# Nanobody changes against a Kindlin_2_N domain-containing protein

Target, a Kindlin_2_N domain-containing protein: MAHLVENGIINDGSWQISILVTDLNIQRHLFVTGTLHIGGLMLRLVDDIDVTRDWSDHALWWPEKRRWLTHTRSTLDQIGITANCNLEFTPQHKLAKFVFFFHTDFFL

Starting nanobody, numbered sequentially along the chain: QLQLVESGGGLVQAGGSLRLSCTASGSTFLMGWFRQGPGKEREFVAVIFVRRGRTYYVDSVKGRFTISRDNAKNTLYLQMNSLKSEDTAVYYCAAITPDYLDTAYWGKGTRVTVSS

Here is the predicted structure of the unmutated complex.
């Protein structure tokens, strides 16, 4: 088991991020590092939820900053997301076709 | 470096069936099939999350194609039934490893030709 060092960061540089899946009203916690891309985070989340559902209209929302995380190749470090952040995985209607993320961005 | 080797492509008449295989050289997190038809962009066909087996398909193949995986053989399959001429393409196996979720690995592809 990894030890917490400071500010919720474990010895291997990983930390826990909290994401609310709004359509299901469930909270998920994932261990991540700052080098993980937004696309990778969404793939990990979909795997963790493991529910038969078309997630293609979903994106990550950062409520505190009122910001959609639409640049899926950006890393958590580049965006400035830390362990204290709470994100939402939620429908974004104006992105109706926002990169069916595991159809397009998954392999690009 | 993960290596992916596809097989099973060929010539088949419309309405026929074909099964594609893809063997991975190491651990995978997500595996899938993409295809590129003549004069077209590469397009998503199907994916399977390796840990729990959850699958997703493009609408045009739902009910006709089935993606599956043999965990012991580290082999991905695509069962293609009720083939149509528009399914003619080079089919590519693709995968993401658990360690590098931002890096996709691709096979060299296997050609499927559906004649009318």
């Amino acid at each position: 088991m990894a030890h917490l060092v400071e500010n919720g960061i474990i010895n291997d540089g990983s930390w826990q991020i909290s994401i609310l899946v709004t359509d299901l009203n469930i909270q998920r916690h994932l261990f991540v590092t700052g080098t993980l891309h937004i696309g990778g985070l969404m793939l990990r989340l979909v795997d963790d939820i493991d529910v038969t559902r078309d997630w293609s209209d979903h994106a990550l929302w950062w409520p505190e900053k009122r910001r959609w995380l639409t640049h899926t190749r950006s890393t958590l470090d580049q965006i400035g997301i830390t362990a204290n952040c709470n994100l939402e995985f939620t429908p974004q209607h104006k992105l109706a076709k926002f990169v069916f993320f595991f159809h397009t961005d998954f392999f690009l | 470096q993960l290596q992916l080797v596809e097989s099973g492509g060929g010539l088949v008449q419309a309405g026929g069936s074909l099964r594609l295989s893809c063997t991975a050289s190491g651990s995978t997190f997500l595996m899938g099939w993409f295809r590129q038809g003549p004069g077209k962009e590469r397009e998503f066909v199907a994916v399977i999350f390796v840990r729990r087996g959850r699958t997703y398909y493009v609408d045009s193949v739902k009910g006709r194609f089935t993606i599956s995986r043999d965990n012991a053989k580290n082999t991905l399959y695509l069962q293609m039934n009720s083939l149509k001429s528009e399914d003619t393409a080079v089919y590519y196996c693709a995968a993401i490893t658990p360690d590098y979720l931002d890096t996709a690995y691709w096979g060299k592809g296997t050609r499927v030709t559906v004649s009318s």

All structures and binding effects described here were computed, not measured.

## Round 1: F29V/F49H/A94M

The starting binder, the first template, was altered by F29V/F49H/A94M, and its predicted grip loosened greatly. Binder Phe29 and Phe49 had rested against target Leu43 and Asp47, with Phe49 also reaching Val46, while binder Ala94 had touched target Phe107. The variant could not be placed reliably. Lost hydrophobic cover or crowding by methionine could have been responsible, but the changes were not separated.

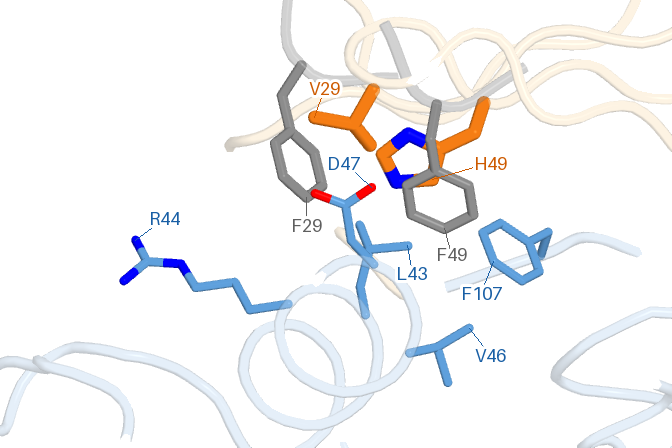
F49H and F29V near target Leu43, Val46 and Asp47, with old side chains gray, new ones orange and target residues blue. These views use one predicted model apiece and draw its polar contacts as dashes; the description keeps to bonds found in a majority of the models.

## Round 2: A104V

Once A104V was in the sequence, predicted affinity was higher. Alanine had touched only target Phe107, whereas valine also reached target Thr104. Elsewhere, binder Phe44 gained contact with target Phe101, and binder Leu101 with target Gly40. The larger hydrophobic side chain probably filled space beside the Phe107 ring. A104V joined the template.

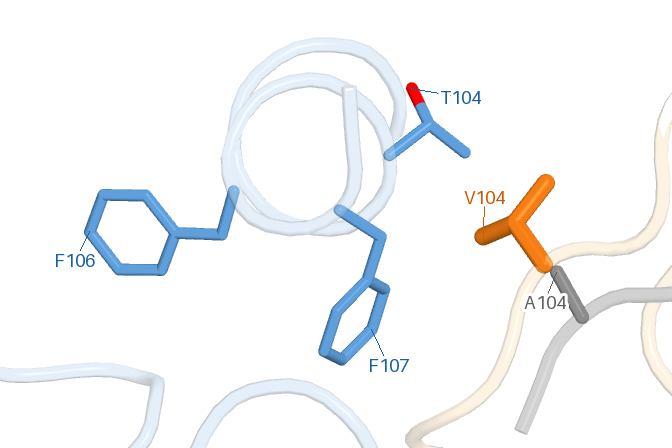
A104V beside target Thr104, Phe106 and Phe107.

## Round 3: D102N

For D102N, the affinity prediction read up. Aspartate had touched and hydrogen-bonded to target His37. Asparagine bonded to the backbone of target Thr35 and His37 and lay against Leu36 and His37. Its amide can donate as well as accept hydrogen bonds, which may have suited this loop's backbone. D102N was carried forward.

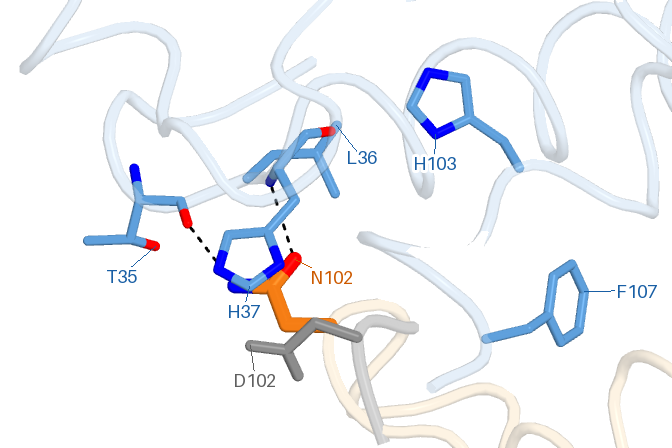
D102N with target Thr35, Leu36 and His37.

## Round 4: F29Y/R51T/R54L

Once F29Y/R51T/R54L was introduced, the modelled interaction weakened sharply. In the template, binder Phe29 had covered target Leu43 and Asp47, and binder Arg51 had lacked a consistent partner. Binder Arg54 had formed a salt bridge with target Asp50 and hydrogen bonds to its backbone and to Thr52. Leucine's side chain can make none of these bonds, but with no dependable pose, the loss could not be assigned to one change.

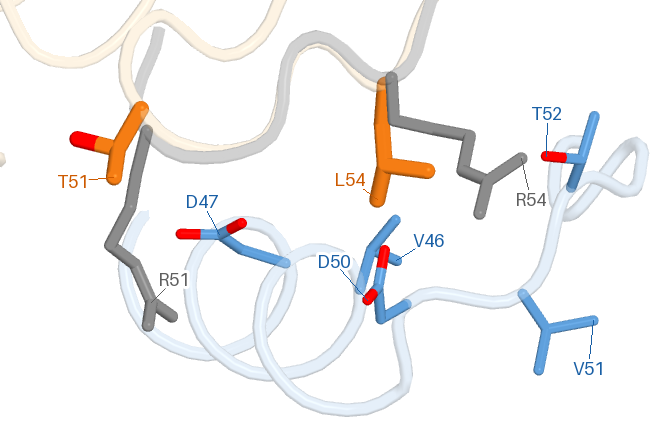
R54L and R51T near target Asp47, Asp50 and Thr52.

## Round 5: R54K/L101W/N102Y

The effect of R54K/L101W/N102Y was to lower predicted affinity steeply. Binder Arg54 had held the target's Asp50 loop, binder Leu101 had touched target Leu36 and Arg44, and binder Asn102 had bonded to the target backbone. No trustworthy arrangement emerged. Lysine kept the charge, but its shorter reach or the bulk of the two new aromatics may have fitted poorly.

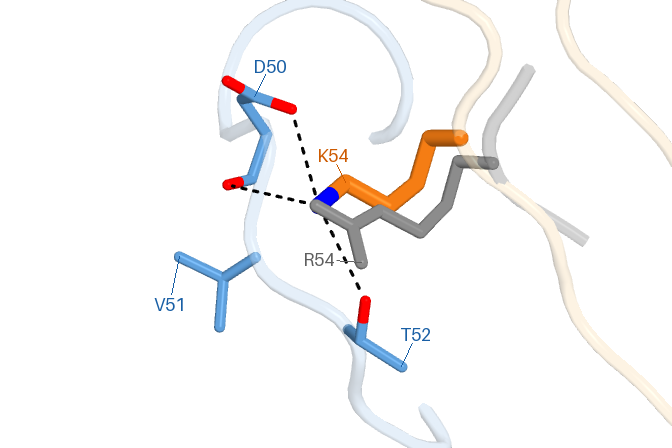
R54K beside target Asp50, Val51 and Thr52.

## Round 6: R54W

The model estimated that R54W greatly diminished binding. Tryptophan retained the hydrogen bond to target Thr52 and added contact with Val46, but lost the salt bridge and backbone bond to Asp50. Nearby, binder Tyr56 lost its hold on target Val46, Val51 and Trp55 and bonded to the Arg53 backbone instead. The bulky indole may have sat awkwardly against this loop.

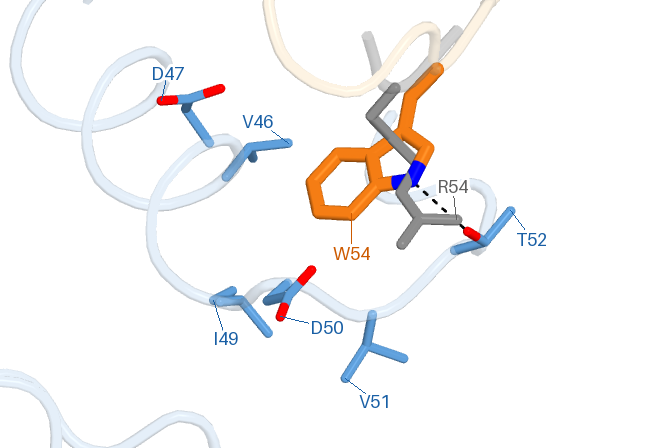
R54W among target Val46, Asp50, Val51 and Thr52.

## Round 7: N102G

The binder was altered by N102G, and its predicted grip loosened. Asparagine's bonds to the backbone of target Thr35 and His37 disappeared, glycine only grazed His37, and the binder shifted on the target. This suggested that the amide helped anchor the binder's loop.

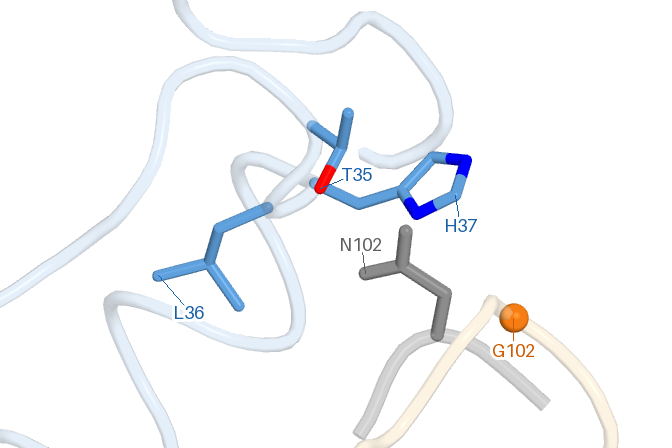
N102G near target Thr35, Leu36 and His37.

## Round 8: I96S

With I96S in the sequence, computed affinity was lower. Isoleucine had leaned on target Phe106, while serine merely brushed target Phe102. The binder moved, and its Phe34 exchanged target Phe107 for Phe102. A small polar side chain was probably a poor partner for this cluster of aromatic rings.

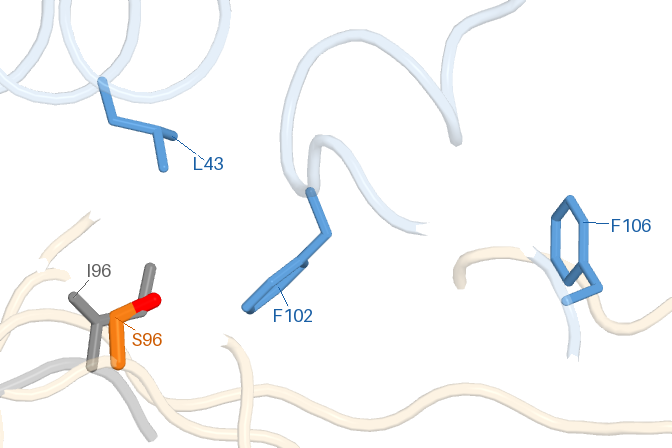
I96S with target Leu43, Phe102 and Phe106.

## Round 9: L30V/P98A/N102D

Once L30V/P98A/N102D was introduced, the predicted interaction weakened severely. Binder Leu30 had spanned target Leu43 and Phe107, binder Pro98 had no lasting contact, and binder Asn102 had held the target's His37 loop. The variant found no convincing position. Undoing round 3 probably contributed, although the other two changes could have added to the loss.

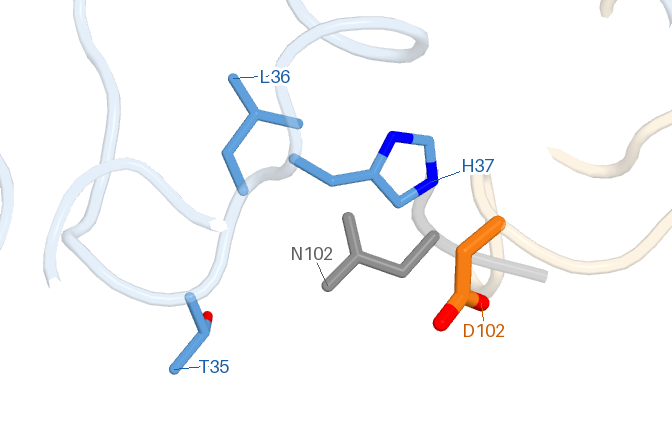
N102D beside target Thr35, Leu36 and His37.

## Round 10: Y56Q

For Y56Q, the affinity prediction read far down. Tyrosine had nestled against target Val46 and Trp55 while hydrogen-bonding to Trp55 and the Val51 backbone. The glutamine variant had no reliable placement. Since glutamine can also form hydrogen bonds, the ring's surface and rigid reach were probably what it lacked.

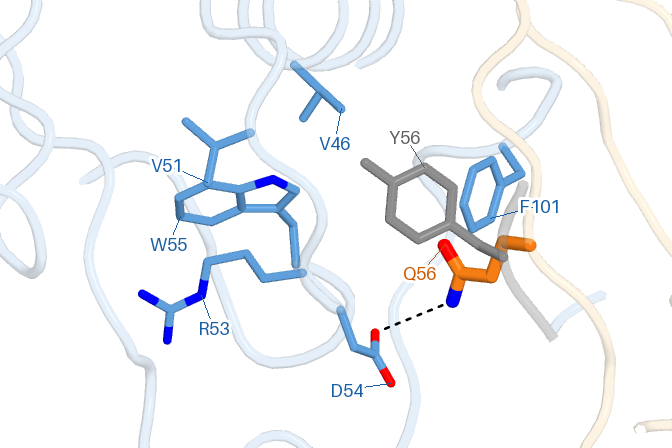
Y56Q near target Val46, Val51 and Trp55.

## Round 11: F49I

What F49I did was cut predicted affinity heavily. Phenylalanine had lain across target Leu43, Val46 and Asp47 on one face of a helix, and without it the binder's position became uncertain. Hydrophobicity alone seemed insufficient, perhaps because the shorter, branched isoleucine could not cover the same surface.

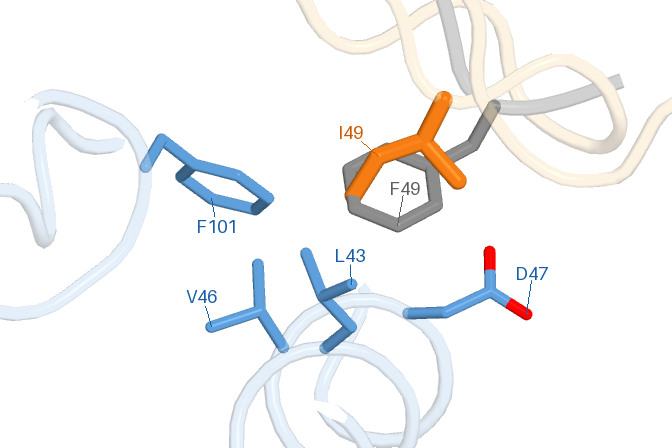
F49I with target Leu43, Val46 and Asp47.

## Round 12: N102P

The model estimated that N102P diminished binding. Proline still touched target His37, but the backbone bonds to Thr35 and His37 were gone. New contacts from binder Tyr100 to target Leu36 and Arg44 did not compensate. As with glycine, the missing amide was a likely cause, and the template kept Asn102.

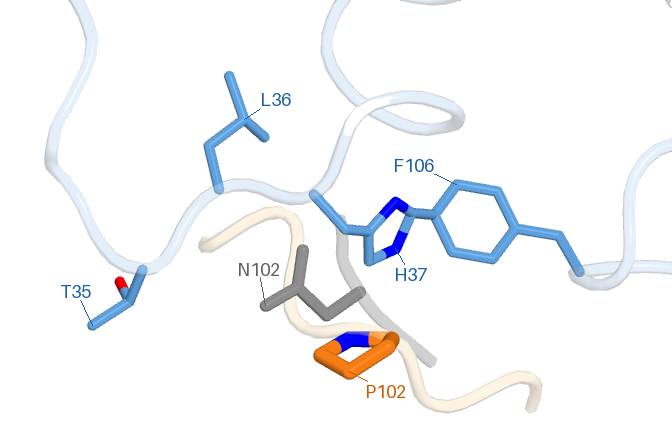
N102P near target Thr35, Leu36 and His37.

## Round 13: R54Y/T97P/Y100N

The binder was altered by R54Y/T97P/Y100N, and its predicted grip tightened. In place of arginine's bonds to target Asp50 and Thr52, binder Tyr54 lay against target Val46 and Thr52 and bonded to the Ile49 backbone. Binder Arg51 gained a bond to the backbone of target Asp47. Binder positions 97 and 100 had no stable target contact before or after, but could have affected loop shape, so tyrosine could not take sole credit.

As in round 6, position 54 lost its salt bridge and binder Tyr56 lost its bonds to target Val51 and Trp55, so those losses alone did not explain the tryptophan result. All three changes entered the template.

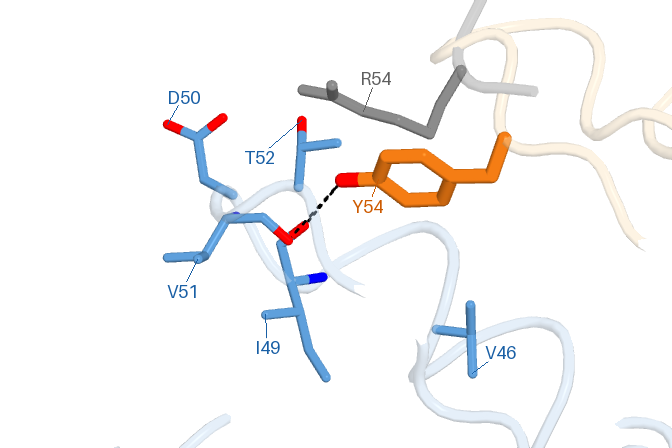
R54Y among target Val46, Ile49, Asp50 and Thr52.

## Round 14: R51Q

Once R51Q was in the sequence, expected affinity was much lower. In this template, binder Arg51 had made both a salt bridge and a backbone hydrogen bond with target Asp47. Glutamine held no consistent contact. Binder Arg52 took up a salt bridge with Asp47 but lost its bond to the target's Asp48 backbone, suggesting that a neighbouring charge was no substitute.

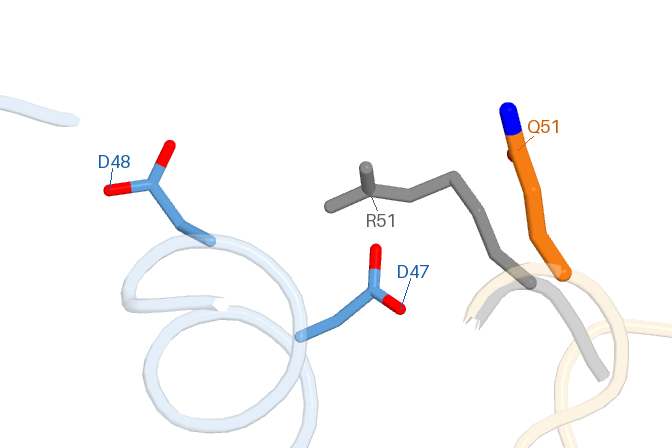
R51Q beside target Asp47 and Asp48.

## Round 15: F49E

For F49E, the affinity prediction read sharply down. Phenylalanine had covered target Leu43, Val46, Asp47 and Phe98, and no credible complex was obtained with glutamate. Besides removing the ring, the change would presumably have put a negative charge on a largely hydrophobic patch beside target Asp47.

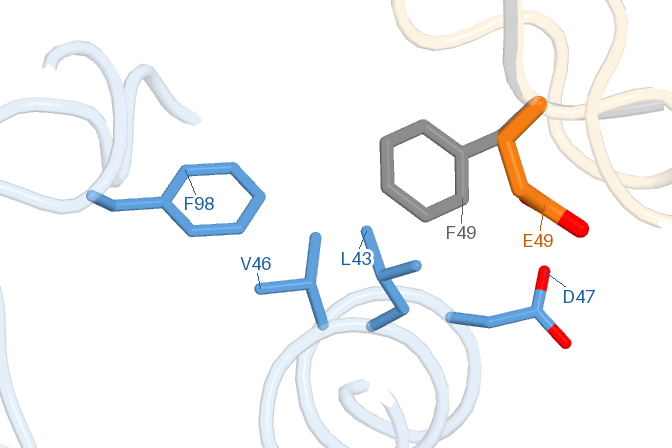
F49E overlaid on the template's pose, with target Leu43, Val46, Asp47 and Phe98.

## Round 16: L30E

Once L30E was introduced, the modelled interaction weakened greatly. Leucine had bridged target Leu43 and Phe107, whereas glutamate touched Leu43 and Phe102 in a displaced complex. Binder Phe34 lost target Phe107, and binder Phe44 lost target Phe102 and His103. The cost of burying a charge among nonpolar side chains may have driven the rearrangement.

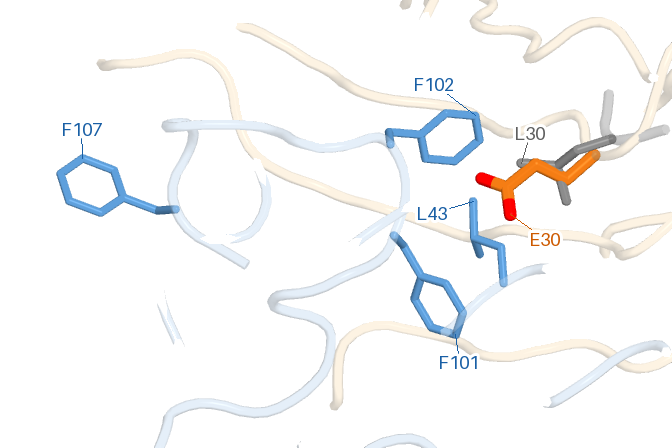
L30E near target Leu43, Phe102 and Phe107.

## Round 17: R52H

R52H left this binder's predicted affinity about the same. Arginine had formed a salt bridge with target Asp50 and bonded to the backbone of Asp47 and Asp48. Histidine bonded to Asp47 and touched both Asp47 and Asp50, while binder Tyr54 moved its hydrogen bonding from target Ile49 to Asp50. The gains may have balanced the losses, and the template kept Arg52.

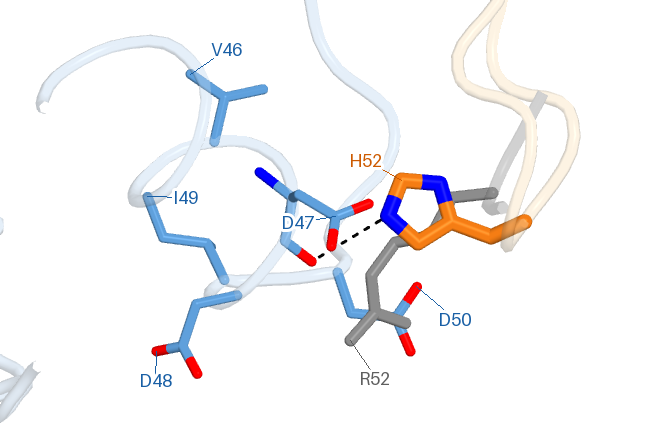
R52H with target Asp47, Asp48 and Asp50.

## The resulting design and the target's preferences

The best design was that of round 13, carrying R54Y/T97P/Y100N/D102N/A104V. It was predicted to bind far better than the start, with moderate confidence in its modelled interface.

Final sequence: QLQLVESGGGLVQAGGSLRLSCTASGSTFLMGWFRQGPGKEREFVAVIFVRRGYTYYVDSVKGRFTISRDNAKNTLYLQMNSLKSEDTAVYYCAAIPPDNLNTVYWGKGTRVTVSS

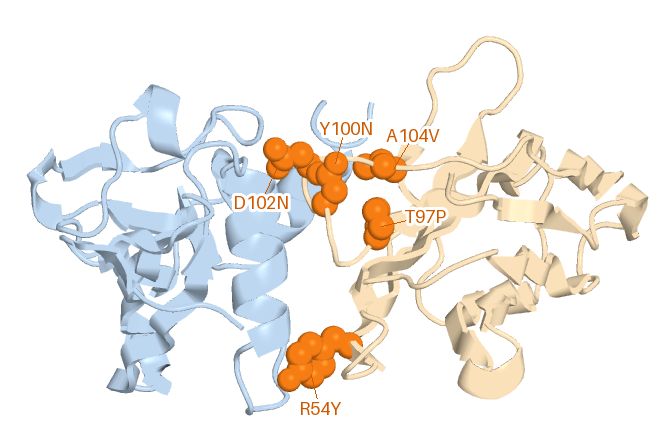
The whole final complex, with the target pale blue, the binder pale orange and side chains that differ from the start as orange spheres.

The predictions favored hydrophobic cover over two target patches. Binder Phe29, Leu30 and Phe49 covered the target helix around Leu43, and position 49 appeared to need its ring. Binder Leu30, Phe34, Ile96, Val104 and Trp106 surrounded target Phe107, with valine preferred to alanine at 104. Binder Phe44, Val47 and Tyr56 met target Phe102, and tyrosine was much preferred to glutamine at 56.

At the polar edges, the predictions favored binder Arg51 against target Asp47 and binder Asn102 against the backbone of target Thr35 and His37. Binder position 52 accepted arginine or histidine, while Tyr54 was supported only together with Pro97 and Asn100. They argued against glutamate at binder positions 30 and 49, isoleucine at 49, glutamine at 51, tryptophan at 54, serine at 96 and loss of the amide at 102.